A methionine on one of the target's helices lies at the center of this binding site, with isoleucines and leucines around it and charged residues along the rim. The target is a transcriptional regulator, and the binder is a nanobody. All structures and binding effects described here are computed, and would need experiments to confirm them.

Target sequence: MRMTIGERIKIMRESERLTSLPDTAKMLGLNRDALWRYESGKTIPNAEVIEQILNNPRFEKYALWFMTGKIAPESGQIAPALAHYGQEPTDLPPSERKIG

Starting nanobody: EVQLVESGGGLVQPGGSLTLSCAASGFTSKPILMAWYRQAPGKKRELVAGILGKKLKIYMDSVKGRFTISRDNAKNSVYLQMNSLRAEDTAVYYCAALGLIGSELEFYWGQGTLVTVSS

The two are predicted to dock like this:
Amino acid sequence: MRMTIGERIKIMRESERLTSLPDTAKMLGLNRDALWRYESGKTIPNAEVIEQILNNPRFEKYALWFMTGKIAPESGQIAPALAHYGQEPTDLPPSERKIG
Amino acid sequence: EVQLVESGGGLVQPGGSLTLSCAASGFTSKPILMAWYRQAPGKKRELVAGILGKKLKIYMDSVKGRFTISRDNAKNSVYLQMNSLRAEDTAVYYCAALGLIGSELEFYWGQGTLVTVSS
């Protein structure tokens, strides 16, 4: 079962305990309302916006999980704490894990 | 139709170098992630390196310092510079790209290019 892009952003934000959408948007260099629109699915972020989010030091460790649902702990790539069961993105055969 | 075409594989001695290239075509929007995976006989396919946009690079630990991923968005191409090659690097190397279709990620694979590291 696939999560939306917005749900993945929300999981990363909540796993980092970033409870304020406006403050998180500012941290990410996004328009104040943009993050809310992405998380709710009202706007689908383009590749440049996704890159901007995942280049942030708080989130870059989740980049592989965000894009693939897989991890590579040996590369410093881990899942957000709130990522688990029923939340795998597109299947990638070389990597197997239950929690993102 | 999306296509990923790998090139640059071959036979190389231990300690040698190769550059893999992957040309992408058929995309209606720029892929978010481009990556190299490899699969040795009898083993699972594994992530070797990935690049998100221009800057965020991911490497498996065993290749850090030896391999470099880079991307040329103007040519829609991704490269893997492989230095200090070891016998354990022998595998079929696959280019992969991940892009959005609506709100969902779709994954594309190339056909693979063989790298053999042998005396």

Numbering runs sequentially along each chain and follows no antibody scheme. The methionine is the target's Met67, and the starting nanobody surrounds it with all three binding loops: Ile32 and Leu33 from CDR1, Leu52 from CDR2, and Leu98 and Leu105 from CDR3. Each candidate carries one or more nanobody mutations and is compared with the baseline, the best design so far, from which it is made.

Mutating glycine 102 to glutamate in CDR3 leaves predicted affinity essentially unchanged. Both residues only graze the target's Ile44, which the nanobody's Leu100 now also contacts. The added charge finds no partner, and the starting design remains the baseline.

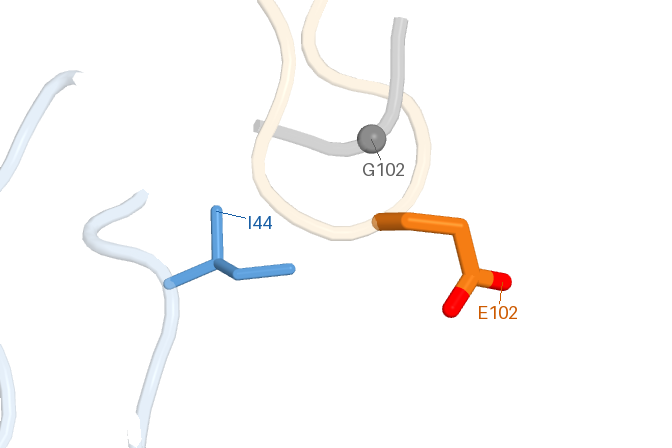
Glycine 102 to glutamate beside the target's Ile44, with the old residue in gray, the new one in orange and the target's in blue. In every panel, a dashed line is a polar contact in that particular model; the text follows the consensus of the predictions, so the two can differ.

Changing isoleucine 58 to lysine together with glutamate 106 to lysine is predicted to impair binding severely. In the baseline, Ile58 in CDR2 rests against the target's Leu64 and Gln77, while Glu106 in CDR3 forms a salt bridge with its Arg2. The candidate cannot be placed reliably on the target and is dropped. A charge beside a leucine, repulsion from the arginine, or both could be responsible.

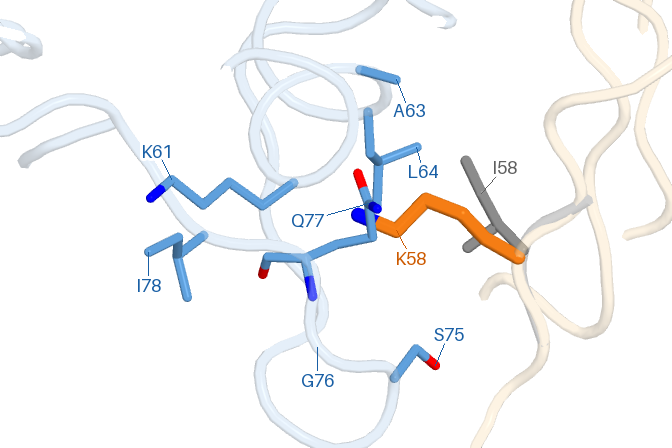
Isoleucine 58 to lysine, laid onto the baseline's pose, near the target's Leu64, Ser75 and Gln77.

With leucine 100 to tyrosine in CDR3, predicted affinity stays about level. The leucine contacts the target's Ile5 and Ile50, whereas the tyrosine lies against Ile44 and hydrogen-bonds to the backbone of Pro45. One set of interactions appears to compensate for the other, and the baseline keeps its leucine.

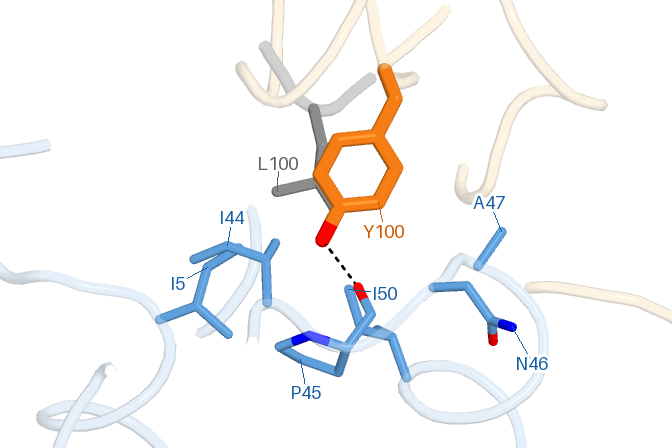
Leucine 100 to tyrosine among the target's Ile5, Ile44, Pro45 and Ile50.

Predicted affinity decreases on mutating leucine 52 to tyrosine. Leu52 fits against the target's Leu54 and Met67, and with tyrosine there no dependable bound arrangement emerges. A longer, rigid side chain with a polar tip may suit this hydrophobic spot poorly, so Leu52 stays.

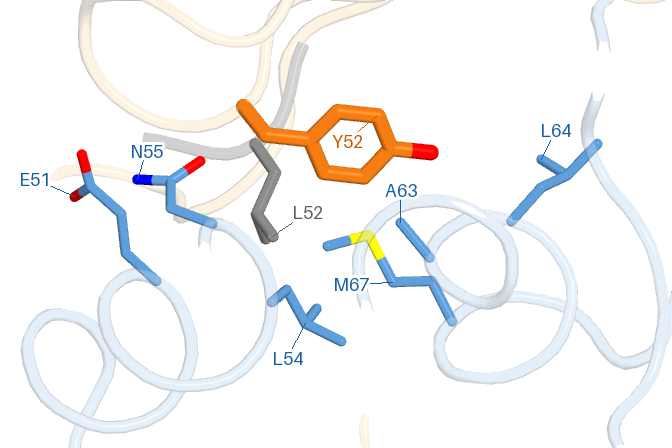
Leucine 52 to tyrosine near the target's Glu51, Leu54 and Met67.

Mutating glycine 99 to alanine is predicted to improve binding. Neither residue keeps a steady contact with the target, but the nanobody shifts its position and Leu100 leaves the target's Ile5. The contacts do not explain the gain. Alanine allows fewer backbone conformations than glycine, so it may help hold CDR3 in a useful shape. This candidate becomes the baseline.

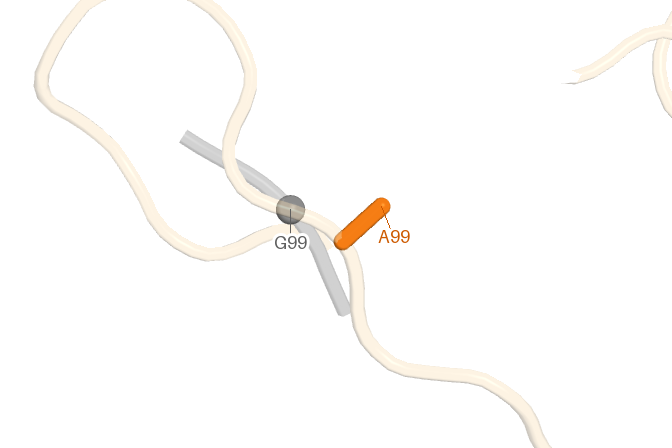
Glycine 99 to alanine, with no target residue near enough to be shown.

Serine 103 to leucine, also in CDR3, is predicted to destabilize the complex. Both side chains lie against the target's Ile44, so the contacts offer no clear cause. A larger hydrophobic group does not automatically help, even beside an isoleucine. Ser103 is retained.

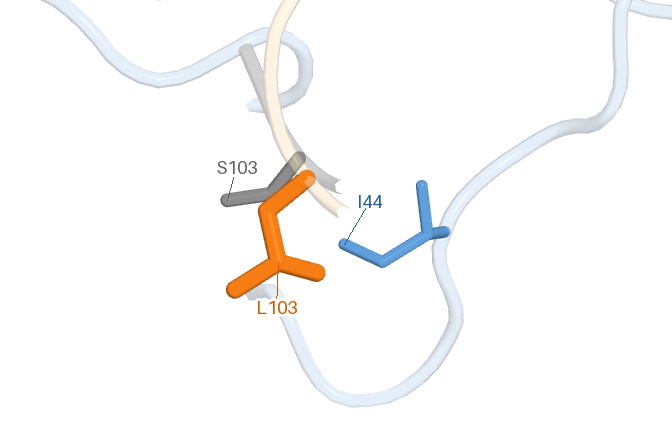
Serine 103 to leucine next to the target's Ile44.

For leucine 33 to valine in CDR1, predicted affinity decreases sharply. Valine still reaches the target's Met67, but the nanobody moves, and its Ile32 and Leu105 both lose that methionine. Elsewhere, Ile58 gains contact with the target's Leu64 and the nanobody's Lys64 hydrogen-bonds to the target's Ser75, while Asp61 approaches the like charge of the target's Glu74. The shorter side chain may keep its own contact at the expense of the surrounding cluster. The mutation is discarded.

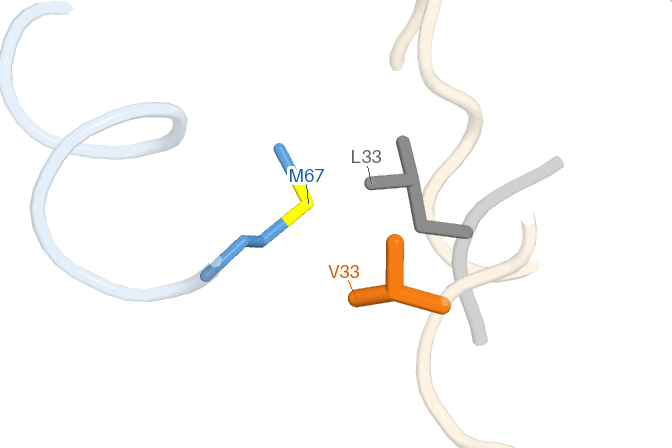
Leucine 33 to valine beside the target's Met67.

Pairing leucine 52 to tyrosine with phenylalanine 107 to leucine is predicted to impair binding greatly. In the current baseline, Leu52 meets the target's Glu51 and Leu54, and Phe107 in CDR3 meets its Thr68 and Pro93. The candidate's binding geometry is too uncertain to interpret. Tyr52 is a suspect because it is unfavorable alone, but the share due to Leu107 is unknown. Neither is kept.

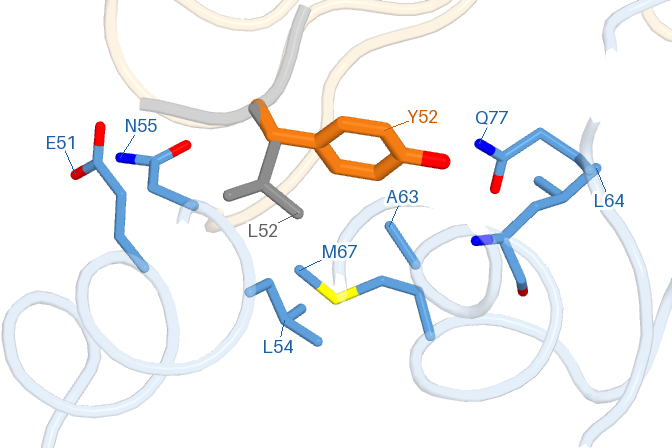
Leucine 52 to tyrosine, with the target's Glu51, Leu54, Leu64 and Met67.

Pairing phenylalanine 107 to glutamate with tyrosine 108 to aspartate is predicted to improve binding greatly. Where Phe107 rests on the target's Thr68 and Pro93, Glu107 only brushes Thr68 and Lys70, and position 108 has no lasting target contact before or after. Negative charge on this stretch of CDR3 may complement the target's Lys70, since electrostatic attraction does not require tight packing. Neither mutation can be credited separately, and both enter the baseline alongside Ala99.

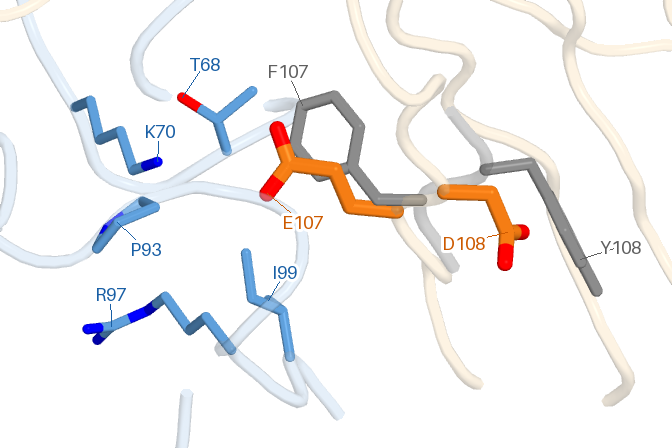
Phenylalanine 107 to glutamate and tyrosine 108 to aspartate, with the target's Thr68, Lys70, Pro93 and Arg97.

Predicted affinity holds roughly steady when leucine 98 to glutamine is combined with leucine 100 to isoleucine. Gln98 preserves the contacts with the target's Met67 and Thr68, and Ile100 those with its Asn46 and Ile50, which may explain the tolerance. A new salt bridge joins the nanobody's Lys30 to the target's Glu51, yet there is no net gain and the baseline stands.

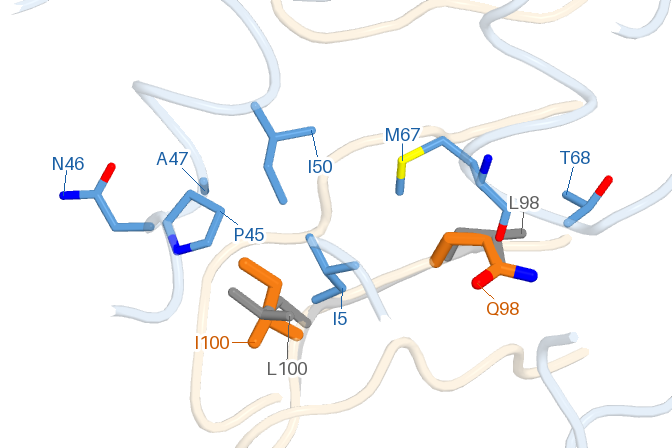
Leucine 98 to glutamine and leucine 100 to isoleucine near the target's Asn46, Ile50, Met67 and Thr68.

In CDR2, glycine 53 to histidine is predicted to destabilize the complex. Glycine scarcely reaches the target's Glu51, while histidine both presses against it and forms a hydrogen bond, so the contacts alone would suggest the opposite result. The loop may depend on glycine's small size or backbone freedom. Gly53 remains.

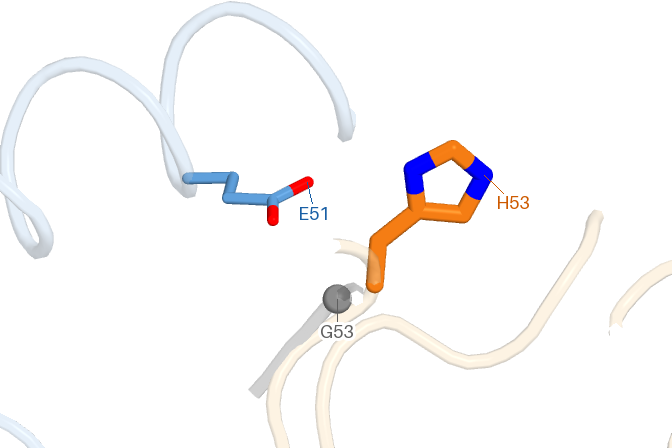
Glycine 53 to histidine beside the target's Glu51.

A candidate carrying leucine 52 to tyrosine and glycine 102 to asparagine shows a large decrease in predicted affinity. Tyr52 keeps the target's Leu54, trades Glu51 for Ala63 and hydrogen-bonds to the backbone of Leu64. Asn102 loses glycine's faint contact with the target's Ile44. The nanobody also settles differently, bringing its Leu47 onto the target's Leu64 and taking Leu105 off the target's Phe66. Accommodating the ring may disturb the wider fit, though the asparagine could contribute. Both mutations are set aside.

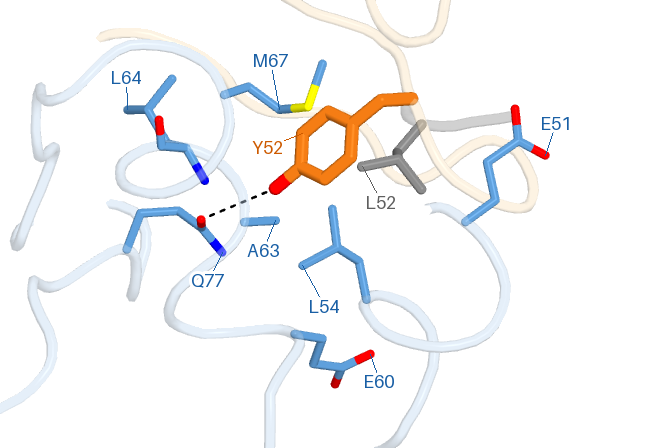
Leucine 52 to tyrosine among the target's Leu54, Ala63 and Leu64.

Glycine 53 to leucine is predicted to impair binding. In place of a glancing contact with the target's Glu51, Leu53 hydrogen-bonds to it through the backbone and touches Ala47 and Glu48. The nanobody's Lys54 also bonds to Glu51, and its Leu47 meets the target's Leu64. In CDR3, however, Leu100 and Leu105 lose the target's Ile50 and Ile5, respectively. Those losses may outweigh the gains, and glycine is again retained.

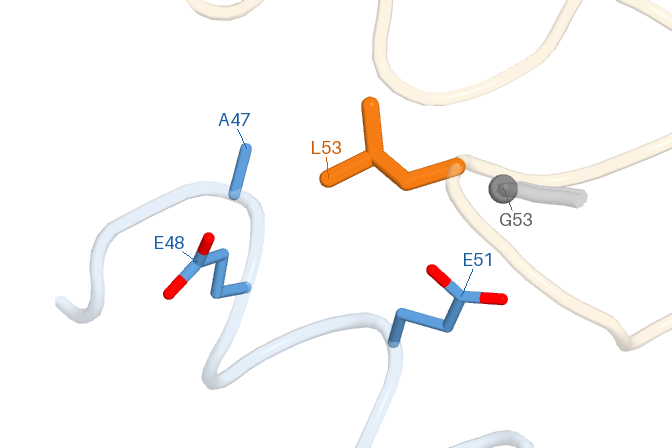
Glycine 53 to leucine near the target's Ala47, Glu48 and Glu51.

Combining leucine 52 to tyrosine with glutamate 107 to phenylalanine is predicted to destabilize the complex severely. The candidate gives up the leucine that contacts the target's Glu51 and Leu54 and the negative charge near its Thr68 and Lys70, and it yields no trustworthy model of the bound state. This agrees with earlier results at both positions without separating their effects. The baseline is unchanged.

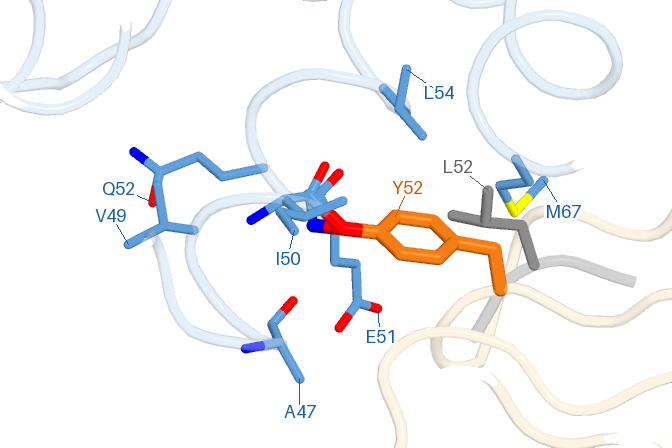
Leucine 52 to tyrosine, with the target's Ile50, Glu51, Leu54 and Met67.

Predicted affinity decreases steeply with isoleucine 32 to tryptophan in CDR1. Ile32 sits against the target's Ala47, Ile50 and Met67, and tryptophan exchanges the methionine for Ile5. As the nanobody repositions, its Lys54 and Lys55 gain backbone hydrogen bonds to the target's Glu51, and Leu56 reaches the target's Leu54. Meanwhile Leu100 loses the target's Asn46 and Ile50, and Ser103 loses Ile44. The bulky ring seems to displace part of CDR3, and it is not kept.

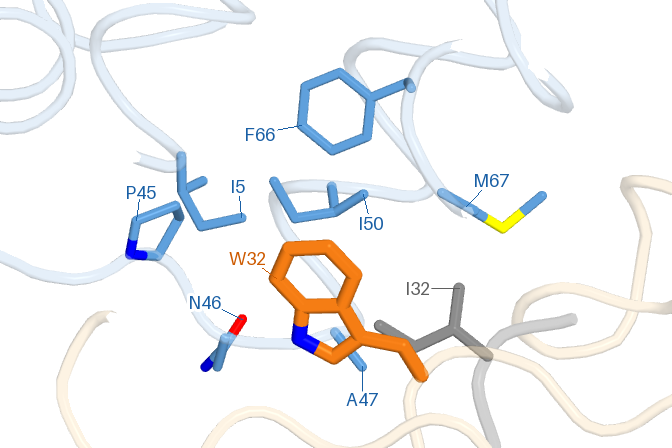
Isoleucine 32 to tryptophan among the target's Ile5, Ala47, Ile50 and Met67.

With leucine 98 to threonine, predicted affinity increases. The smaller CDR3 residue keeps the target's Met67 and releases Thr68. The framework's Tyr37 now meets the target's Lys70, and Leu52 exchanges the target's Glu51 for Met67, although Leu100 loses the target's Ile50. A shorter side chain may let the nanobody close around the methionine, which would also fit the lack of gain in the candidate with the longer glutamine. Thr98 joins the baseline.

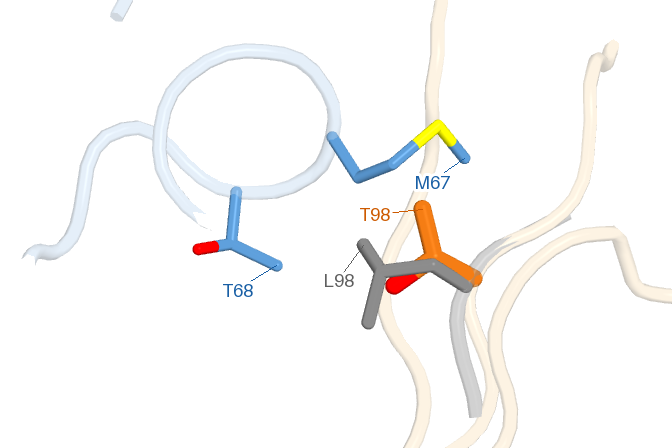
Leucine 98 to threonine beside the target's Met67 and Thr68.

The best design overall combines leucine 98 to threonine, glycine 99 to alanine, phenylalanine 107 to glutamate and tyrosine 108 to aspartate, all in CDR3. Its predicted affinity is far higher than that of the starting nanobody, and its interface is modelled with confidence.

Final nanobody: EVQLVESGGGLVQPGGSLTLSCAASGFTSKPILMAWYRQAPGKKRELVAGILGKKLKIYMDSVKGRFTISRDNAKNSVYLQMNSLRAEDTAVYYCAATALIGSELEEDWGQGTLVTVSS

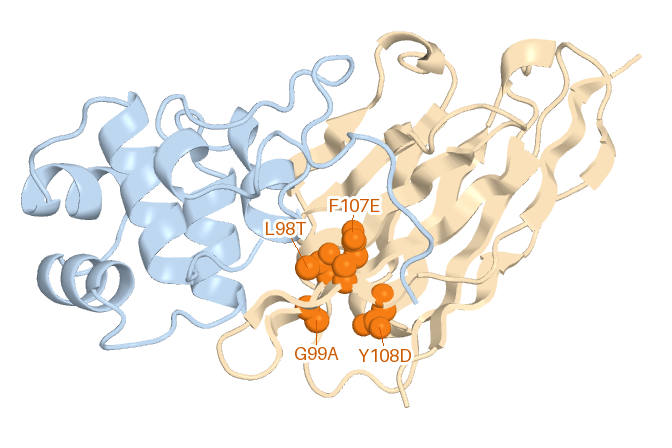
The whole final complex, with the target in pale blue, the nanobody in pale orange and the side chains that differ from the start as orange spheres.

Against this target, the predictions favor a closely fitted, mostly aliphatic cluster around Met67, built from the nanobody's Ile32, Leu33, Leu52 and Leu105, with a compact threonine at 98. Leu105 extends that cluster to the target's Ile5 and Phe66. Small residues are preferred nearby in the loops, namely glycine at 53, alanine at 99 and serine at 103, while positions 100 and 102 tolerate some variation.

At the rim, the predictions favor an acidic CDR3, including the Glu107 and Asp108 pair. In the final model, Glu104 and Glu107 form salt bridges with the target's Arg2 and Lys70, respectively. That preference is probably local, since the framework's Glu46 lies near the like charge of the target's Glu74. The framework adds support through Tyr37 and Leu47, which rest on the target's Lys70 and Ala72, and through backbone hydrogen bonds from Met60 and Asp61 to the target's Ser75 and Glu74.

The changes to avoid, on these predictions, are large aromatic rings at nanobody positions 32 and 52, a shortened side chain at 33, added bulk at 53 or 103, and lysines at 58 and 106 together. New contacts alone do not ensure higher predicted affinity, and the favored designs preserve the fit around the target's Met67.